The surface this binder covers lies on an archaeal DUF2958 domain-containing protein, where several strands bearing aromatic and aliphatic side chains are bordered by loops and a helix. The binder is a nanobody of 118 residues that meets this surface with its CDR loops and part of its framework. Every structure and effect described here comes from computer prediction, not from measurement.

Target sequence: MKIPKLYETEETSLEDKMIYQKWELPHVGFYWLIAEYDPNNRLAFGYANLNDDEMAEWGYINIDELEENDAVPVDDWKPVKFGEIER

Starting nanobody: EVQLVESGGGLVQPGGSLRLSCTASGMDFSDYHMGWYRQAPGNQRELAATISRDGSTTYADSVKGRFTISRDKNTVYLQMNSLKPEDTAVYYCHLANLDRRIPLRFYWGQGTQVTVSS

Predicted structure:
Amino acid sequence: MKIPKLYETEETSLEDKMIYQKWELPHVGFYWLIAEYDPNNRLAFGYANLNDDEMAEWGYINIDELEENDAVPVDDWKPVKFGEIER
Amino acid sequence: EVQLVESGGGLVQPGGSLRLSCTASGMDFSDYHMGWYRQAPGNQRELAATISRDGSTTYADSVKGRFTISRDKNTVYLQMNSLKPEDTAVYYCHLANLDRRIPLRFYWGQGTQVTVSS
Repeated sequence: MKIPKLYETEETSLEDKMIYQKWELPHVGFYWLIAEYDPNNRLAFGYANLNDDEMAEWGYINIDELEENDAVPVDDWKPVKFGEIER
Repeated sequence: EVQLVESGGGLVQPGGSLRLSCTASGMDFSDYHMGWYRQAPGNQRELAATISRDGSTTYADSVKGRFTISRDKNTVYLQMNSLKPEDTAVYYCHLANLDRRIPLRFYWGQGTQVTVSS
């Protein structure tokens, strides 16, 4: 499955952006919802929630940082619009 | 370059109190999201408390009313009152940058042991 490159969904509202991957640190309650990804520098754009629903934000996510912190992609994730994900 | 130093752990009887500190150095962390996580033997690391840059706090249900998180500059504190045997764990501080304009970065401390035992 091909994830849009950085800025390719710039004209799509956040609620309508497709989320192609979810990463999580399962026991800690951190998760990331990935909408765009650049494989050349492993930089993603997505939603980060670090146990704080009110301060959760869209931003840039370095996949190397996720892996260094032992986050894992959720198996069998099906792409879904951000606005349709219960948070 | 970035270093997190945790302190304040130890052995305490049930009902006792401890105050944990975590001081970060190497850069300015005033805009970072800060928190305390804990890991008991045989368990996964879990949330205890968080504090945002604006002072908003979040607590795990298991510690609400007993633990208080606070922050001052590059230091985050956890005041733990009414301690129970089930609070026994290694406690880790966590700092993360939640700035939309730059990539997310996290830092974990090395952990400080808290043991609640008669």

Numbering runs sequentially along each chain, not by an antibody scheme, and all mutations are in the nanobody. Initially, its CDR3 reaches from target Glu57 across the strands to helical Glu65 and Asn69, while its framework meets target His27, Val28, Phe30 and Asn51. This design serves as the current lead until another scores above it.

The first step, H94M/F106R, alters CDR3, where His94 rests on target Phe30 and Phe106 on target Trp32, Glu65, Leu66 and Asn69. The modelled interaction gets weaker, and the starting design stays. No reliable pose emerges. Exchanging two rings for flexible chains, one charged, probably suits this partly aromatic patch poorly.

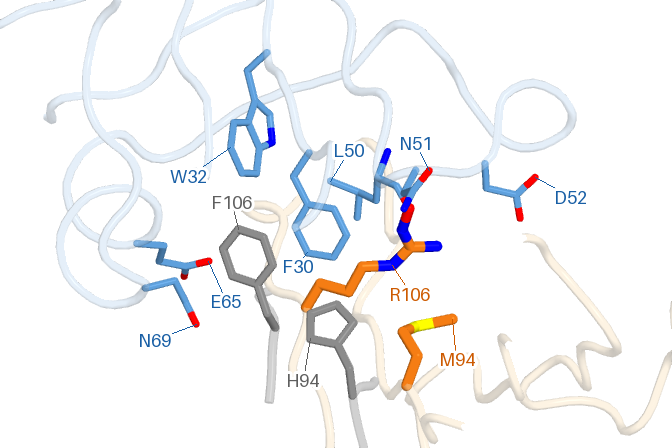
F106R and H94M near target Phe30, Trp32 and Glu65, with old side chains gray, new ones orange and target residues blue. The close-ups each come from a single predicted structure, whose polar contacts are dashed; the discussion ignores those that don't recur across predictions.

L98I/R101D/L104Q also falls within CDR3. Leu98 lies against target Leu50, Arg101 grazes target Tyr60, and Leu104 packs on target Trp32 while pairing backbones with Tyr60. Predicted affinity rises, and all three mutations are carried forward. Gln104 keeps the backbone pairing and hydrogen-bonds to Trp32, Ile98 adds contact with Glu57, and binder Phe106 reaches Leu50. The new hydrogen bond may help, as may removing a positive charge near an acidic target.

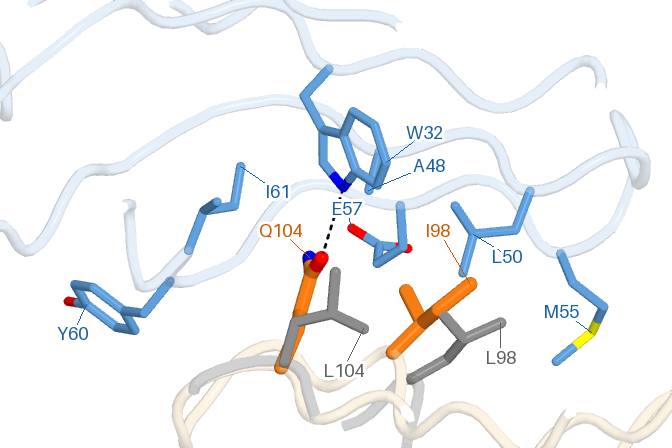
L104Q and L98I with target Trp32, Leu50, Glu57 and Tyr60.

Next comes D101F/P103K/R105H. In CDR3, Asp101 skims target Tyr60, Pro103 sits on target Leu43, and Arg105 forms a salt bridge with target Glu65. The variant scores below the current lead and is dropped. Phe101 and Lys103 add no contacts, His105 hardly reaches Glu65, and binder His33 loses its hold on Leu50 and Asp52. A shorter, mostly neutral histidine is probably a poor substitute in the salt bridge.

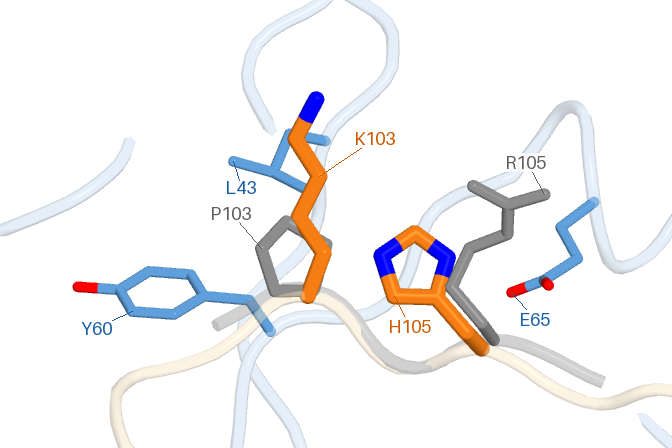
P103K and R105H with target Leu43, Tyr60 and Glu65.

H33R/S52T moves to the other loops. CDR1 His33 hydrogen-bonds to the backbone of target Leu50 and touches target Asp52, while CDR2 Ser52 contacts target Met55. Predicted binding is weaker, so neither mutation stays. Thr52 still touches Met55, and Arg33 shifts onto it, bonding to its backbone. The framework loses hydrogen bonds to target Asn51 and Asn69, suggesting that the larger side chains disturb the nanobody's seating.

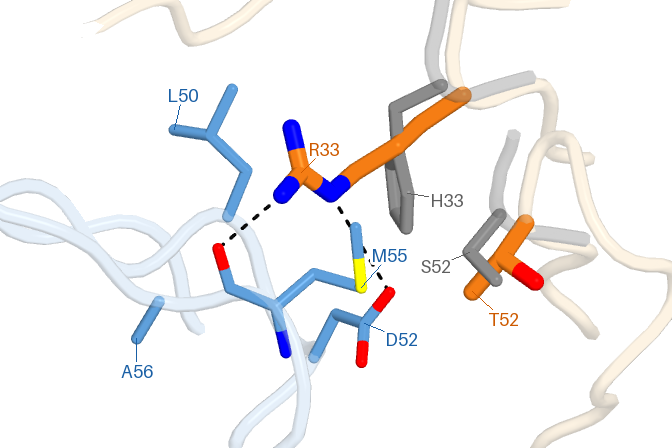
H33R and S52T with target Leu50, Asp52 and Met55.

H33L/R53D replaces the same histidine, with its contacts to target Leu50 and Asp52, along with CDR2 Arg53, which leans on target Met55. The modelled interaction gets much stronger, and this becomes the current lead. Leu33 gives up the hydrogen bond but packs against Leu50, Asp52 and Met55 together, and Asp53 still touches Met55. A compact nonpolar side chain plausibly suits the leucine and methionine here, although the two mutations cannot be separated.

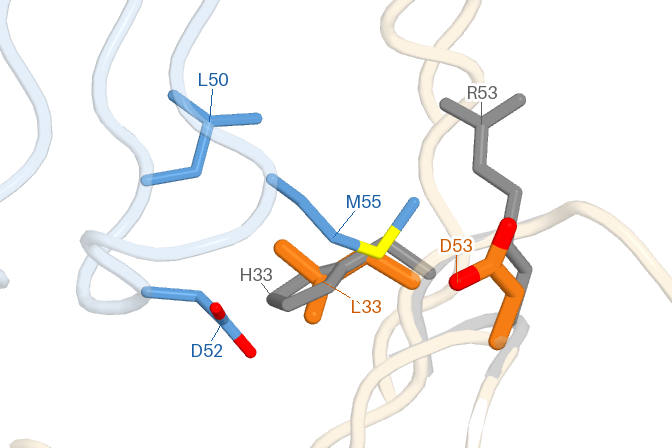
H33L and R53D with target Leu50, Asp52 and Met55.

In I98L/Q104E, the outgoing CDR3 residues are Ile98, on target Leu50, and Gln104, bonded to target Trp32 and the Tyr60 backbone. Predicted affinity falls, and the pair is discarded. Leu98 adds Met55, and Glu104 retains both bonds while packing on Trp32, so the contacts do not explain the decline. Sheltering a negative charge from water near target Glu57 and Glu65 may be costly.

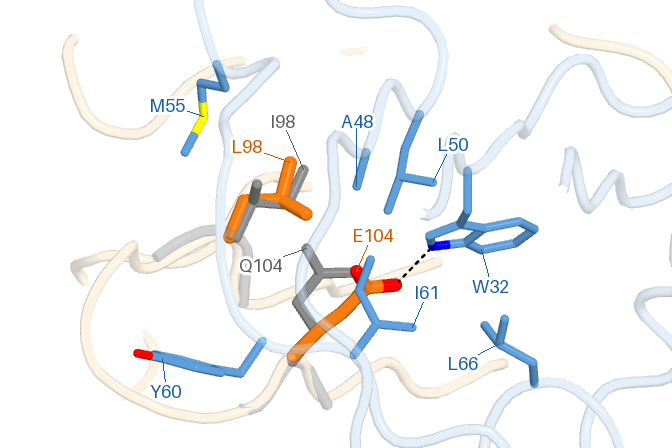
Q104E and I98L with target Trp32, Leu50, Met55 and Tyr60.

R100F/R105L exchanges two CDR3 arginines, which form salt bridges with target Glu57 and Glu65 respectively. Predicted binding is far weaker, and the current lead stands. The variant has no dependable pose. Neither nonpolar replacement can pair with a carboxylate, so the loop has probably lost at least one important anchor.

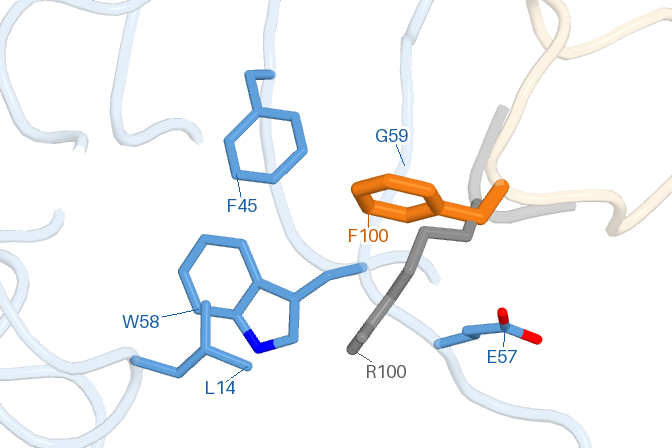
R100F with target Glu57, Trp58 and Gly59.

The following step, I98L/P103E, changes Ile98 on target Leu50 and Pro103 on target Leu43. It scores above the current lead and replaces it. Leu98 spans Leu50 and Met55, while Glu103 keeps Leu43 and hydrogen-bonds to Asn62. Binder Gln104 gains contacts with the Glu57 backbone and Gly59. Since I98L also appeared in a weaker variant, Glu103 is an appealing explanation, but neither mutation is tested alone.

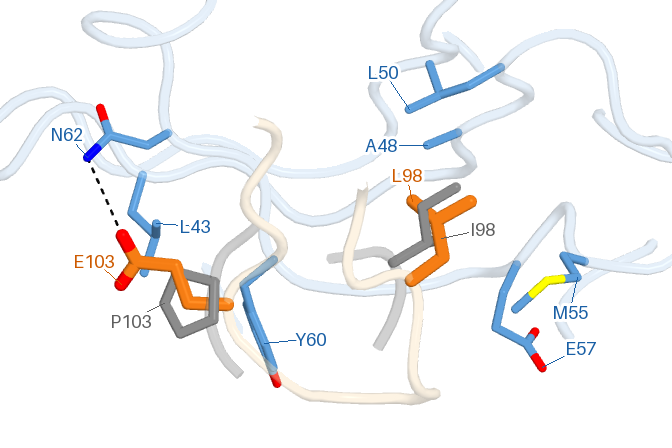
I98L and P103E with target Leu43, Leu50, Met55 and Asn62.

T50V/I102K/Q104R involves CDR2 Thr50, against target Asn51, and CDR3 Ile102, which brushes target Tyr60. It also replaces Gln104, which lies along target Glu57, Gly59 and Tyr60. Predicted affinity falls sharply, and nothing is kept. With no trustworthy pose, the cause is uncertain. Arginine may be too long for position 104, and valine lacks the threonine hydroxyl beside a polar loop.

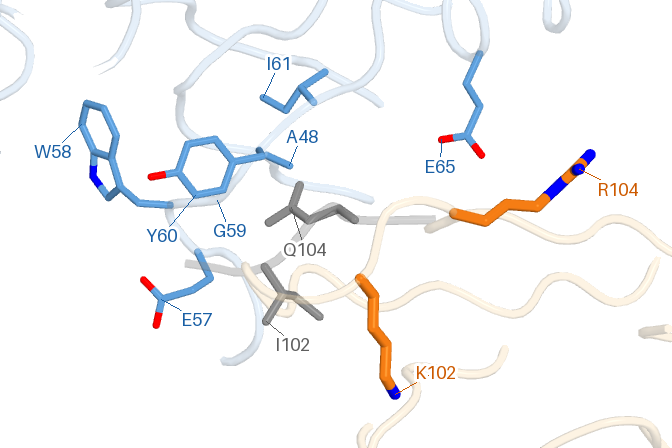
Q104R and I102K, overlaid on the earlier design's pose, with target Glu57, Gly59 and Tyr60.

D31R/Y32E changes two CDR1 residues that only graze target Met55. The modelled interaction gets stronger, and both mutations join the current lead. Arg31 packs along Met55 and hydrogen-bonds to its backbone, while Glu32 remains peripheral. Elsewhere, binder Phe106 gains Phe30, and Gln104 loses its bond to Glu57. Arginine's reach and positive charge probably suit this acidic target loop, though Glu32 may contribute indirectly.

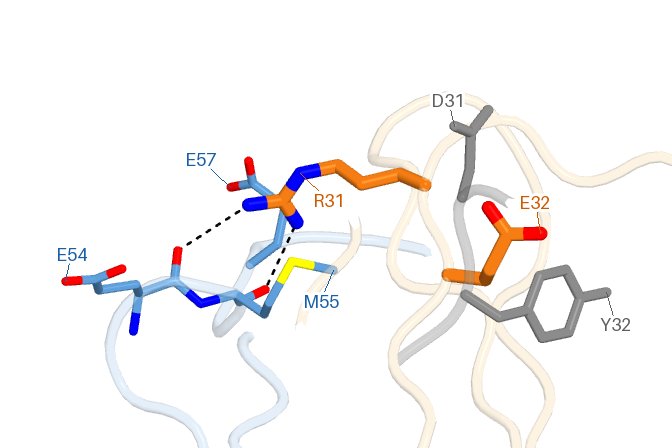
D31R and Y32E with target Glu54, Met55 and Glu57.

L33M/T50V/R105W touches all three CDRs. Leu33 packs on target Leu50, Asp52 and Met55, Thr50 now merely skirts that loop, and Arg105 pairs with target Glu65. The variant scores far below the current lead and is set aside. Its pose is unreliable. Tryptophan cannot supply the salt bridge, but either accompanying mutation could also be responsible.

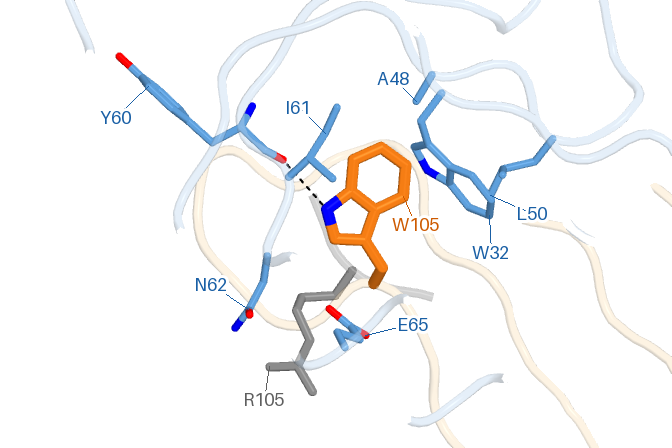
R105W with target Trp32, Asn62 and Glu65.

In D99L/Q104F, CDR3 Asp99 starts at the fringe of target Trp58 and Gly59. Gln104 by now bonds to the backbones of target Trp58 and Tyr60 and packs on Gly59. Predicted binding is weaker, leaving the current lead in place. Leu99 stays marginal. Phe104 packs widely, including on Ala48 and Ile61, but cannot make glutamine's side-chain hydrogen bond, and binder Arg105 and Phe106 lose contacts. The extra bulk may displace its neighbours.

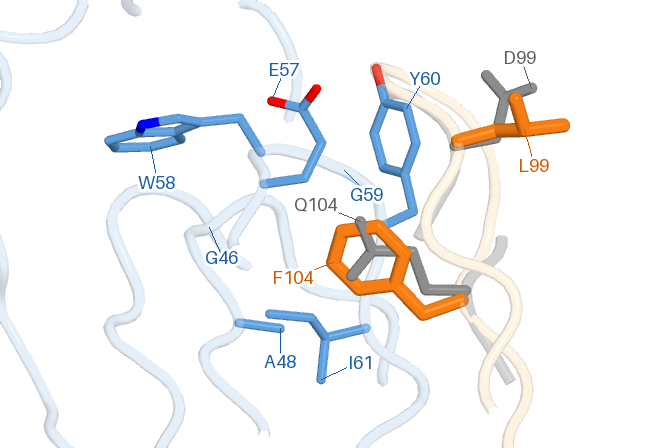
Q104F and D99L with target Ala48, Trp58, Gly59 and Ile61.

T50V/A96R changes two lightly engaged residues: Thr50 near target Leu50, Asn51 and Asp52, and CDR3 Ala96 near target Leu50. Predicted affinity drops steeply, and the variant is abandoned. No convincing pose is found. Arginine may crowd the space beside Leu50, yet all three variants carrying T50V lack a settled pose, which casts suspicion on the valine too.

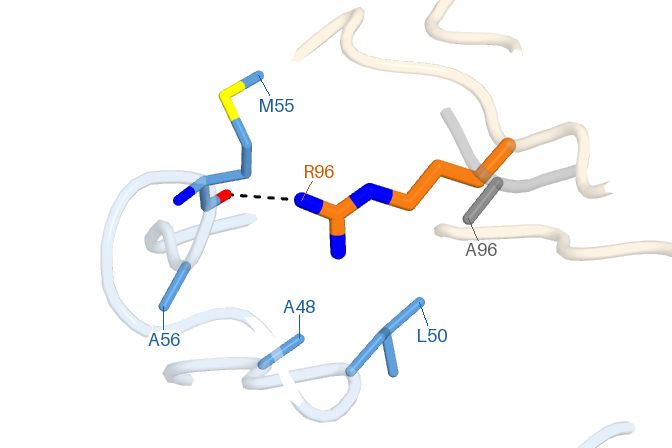
A96R with target Ala48, Leu50 and Met55.

R31W/E103Y replaces Arg31, bonded to the backbone of target Met55, and Glu103, which touches target Leu43 and bonds to Asn62. The modelled interaction gets much weaker, so both original residues stay. Trp31 finds no steady contact, and Tyr103 packs on Leu43 and Tyr60 without the Asn62 bond. Binder Leu33 and Leu98 also lose some packing. Aromatic bulk apparently cannot compensate for the lost polar contacts.

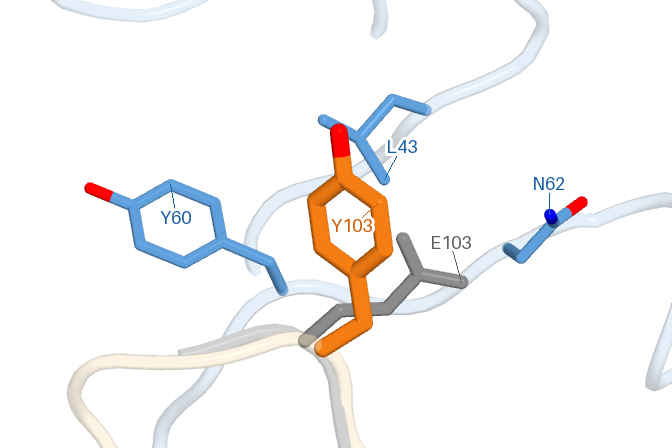
E103Y with target Leu43, Tyr60 and Asn62.

D99M/Q104N revisits Asp99, at the edge of target Trp58 and Gly59, and Gln104, which engages both as well as Tyr60. This pair scores far below the current lead and is not retained. Met99 remains peripheral, and Asn104 keeps only the backbone pairing with Tyr60. Asparagine offers the same amide on a chain one carbon shorter, probably too short to reach the Trp58 backbone.

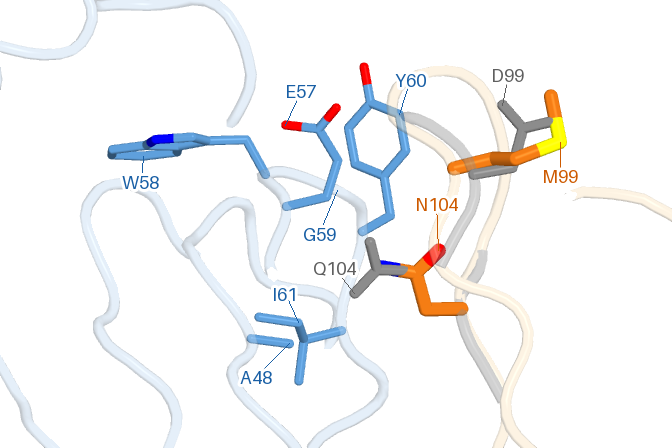
Q104N and D99M with target Trp58, Gly59 and Tyr60.

I102L/Q104L alters Ile102, in light contact with target Tyr60, and Gln104, lying along target Trp58 to Tyr60. Predicted binding is much weaker, and the current lead holds. Both leucines pair backbones with Tyr60, and Leu104 packs on Glu57, Gly59 and Ile61, but the Trp58 bond disappears. Binder Arg31 trades its Met55 bond for a Glu57 salt bridge, and Leu98 leaves Leu50 and Met55. The new contacts seem to cost more useful ones.

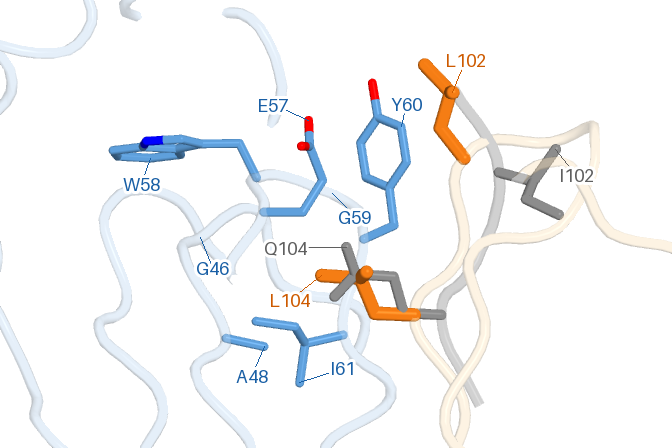
Q104L and I102L with target Glu57, Gly59, Tyr60 and Ile61.

R100I/D101W/Q104R replaces Arg100, paired with target Glu57, Asp101, just touching target Tyr60, and Gln104, bonded to the target's strand backbone. Predicted affinity falls heavily, and none is adopted. The pose is again undetermined. Losing the salt bridge and crowding position 104 are both plausible causes, each echoing an earlier variant without a reliable pose.

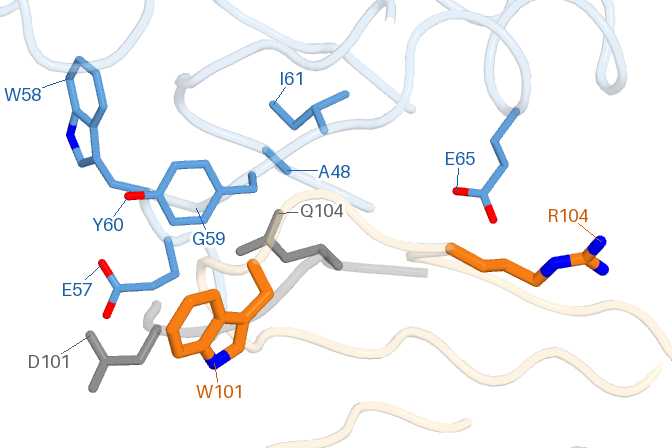
Q104R and D101W, overlaid on the earlier design's pose, with target Glu57, Trp58 and Tyr60.

E32G/L33F/L98I changes Glu32, which grazes target Met55, and Leu33 and Leu98, which both pack on target Leu50 and Met55. The modelled interaction gets weaker, and the mutations are dropped. Gly32 stays marginal, Phe33 keeps leucine's partners, and Ile98 exchanges Met55 for Ala48 and Glu57. Binder Arg31 loses Met55 altogether, perhaps because a larger ring or a more flexible backbone shifts CDR1.

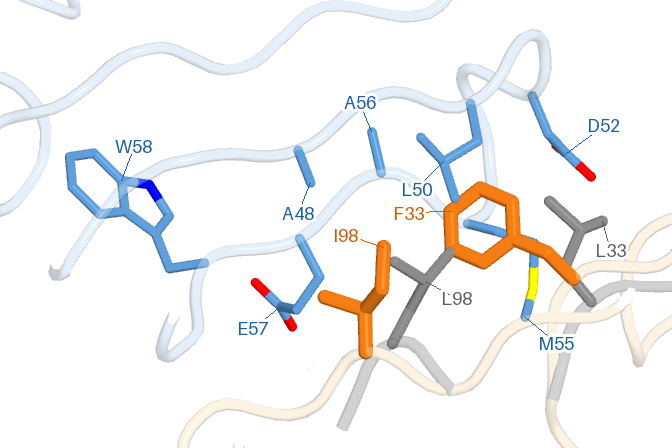
L33F and L98I with target Ala48, Leu50, Asp52 and Met55.

The best design overall is the lead established by D31R/Y32E. It carries D31R/Y32E/H33L/R53D/R101D/P103E/L104Q, with position 98 back to leucine. Its interface is confidently modelled, and its predicted binding is far stronger than that of the starting nanobody.

Final sequence: EVQLVESGGGLVQPGGSLRLSCTASGMDFSRELMGWYRQAPGNQRELAATISDDGSTTYADSVKGRFTISRDKNTVYLQMNSLKPEDTAVYYCHLANLDRDIEQRFYWGQGTQVTVSS

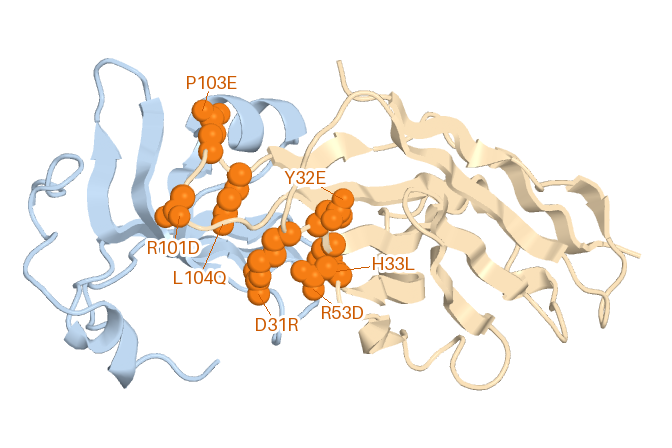
The final complex, with the target pale blue, the binder pale orange and side chains that differ from the start as orange spheres.

Against this target, the predictions favor compact hydrophobic packing combined with well-placed polar groups, although paired and triple mutations leave individual contributions uncertain. Binder Leu33 and Leu98 cover target Leu50 and Met55, with Arg31 reaching the Met55 backbone. Binder His94 and Phe106, along with framework Tyr37 and Trp108, provide rings for the patch around target Val28, Phe30 and Trp32. In CDR3, Arg100 and Arg105 pair with target Glu57 and Glu65, and Glu103 accepts a hydrogen bond from target Asn62. Position 104 appears to want glutamine, neutral and long enough to bond to the target's Trp58 backbone while its own main chain pairs with Tyr60.

The predictions disfavor variants that remove either CDR3 arginine, enlarge position 33, replace binder Thr50 with valine or put arginine at 96 or 106. The same holds for shortening, charging or making hydrophobic the side chain at 104. Extra packing at one position offers no predicted advantage in the variants where hydrogen bonds and neighbouring contacts are lost along with it.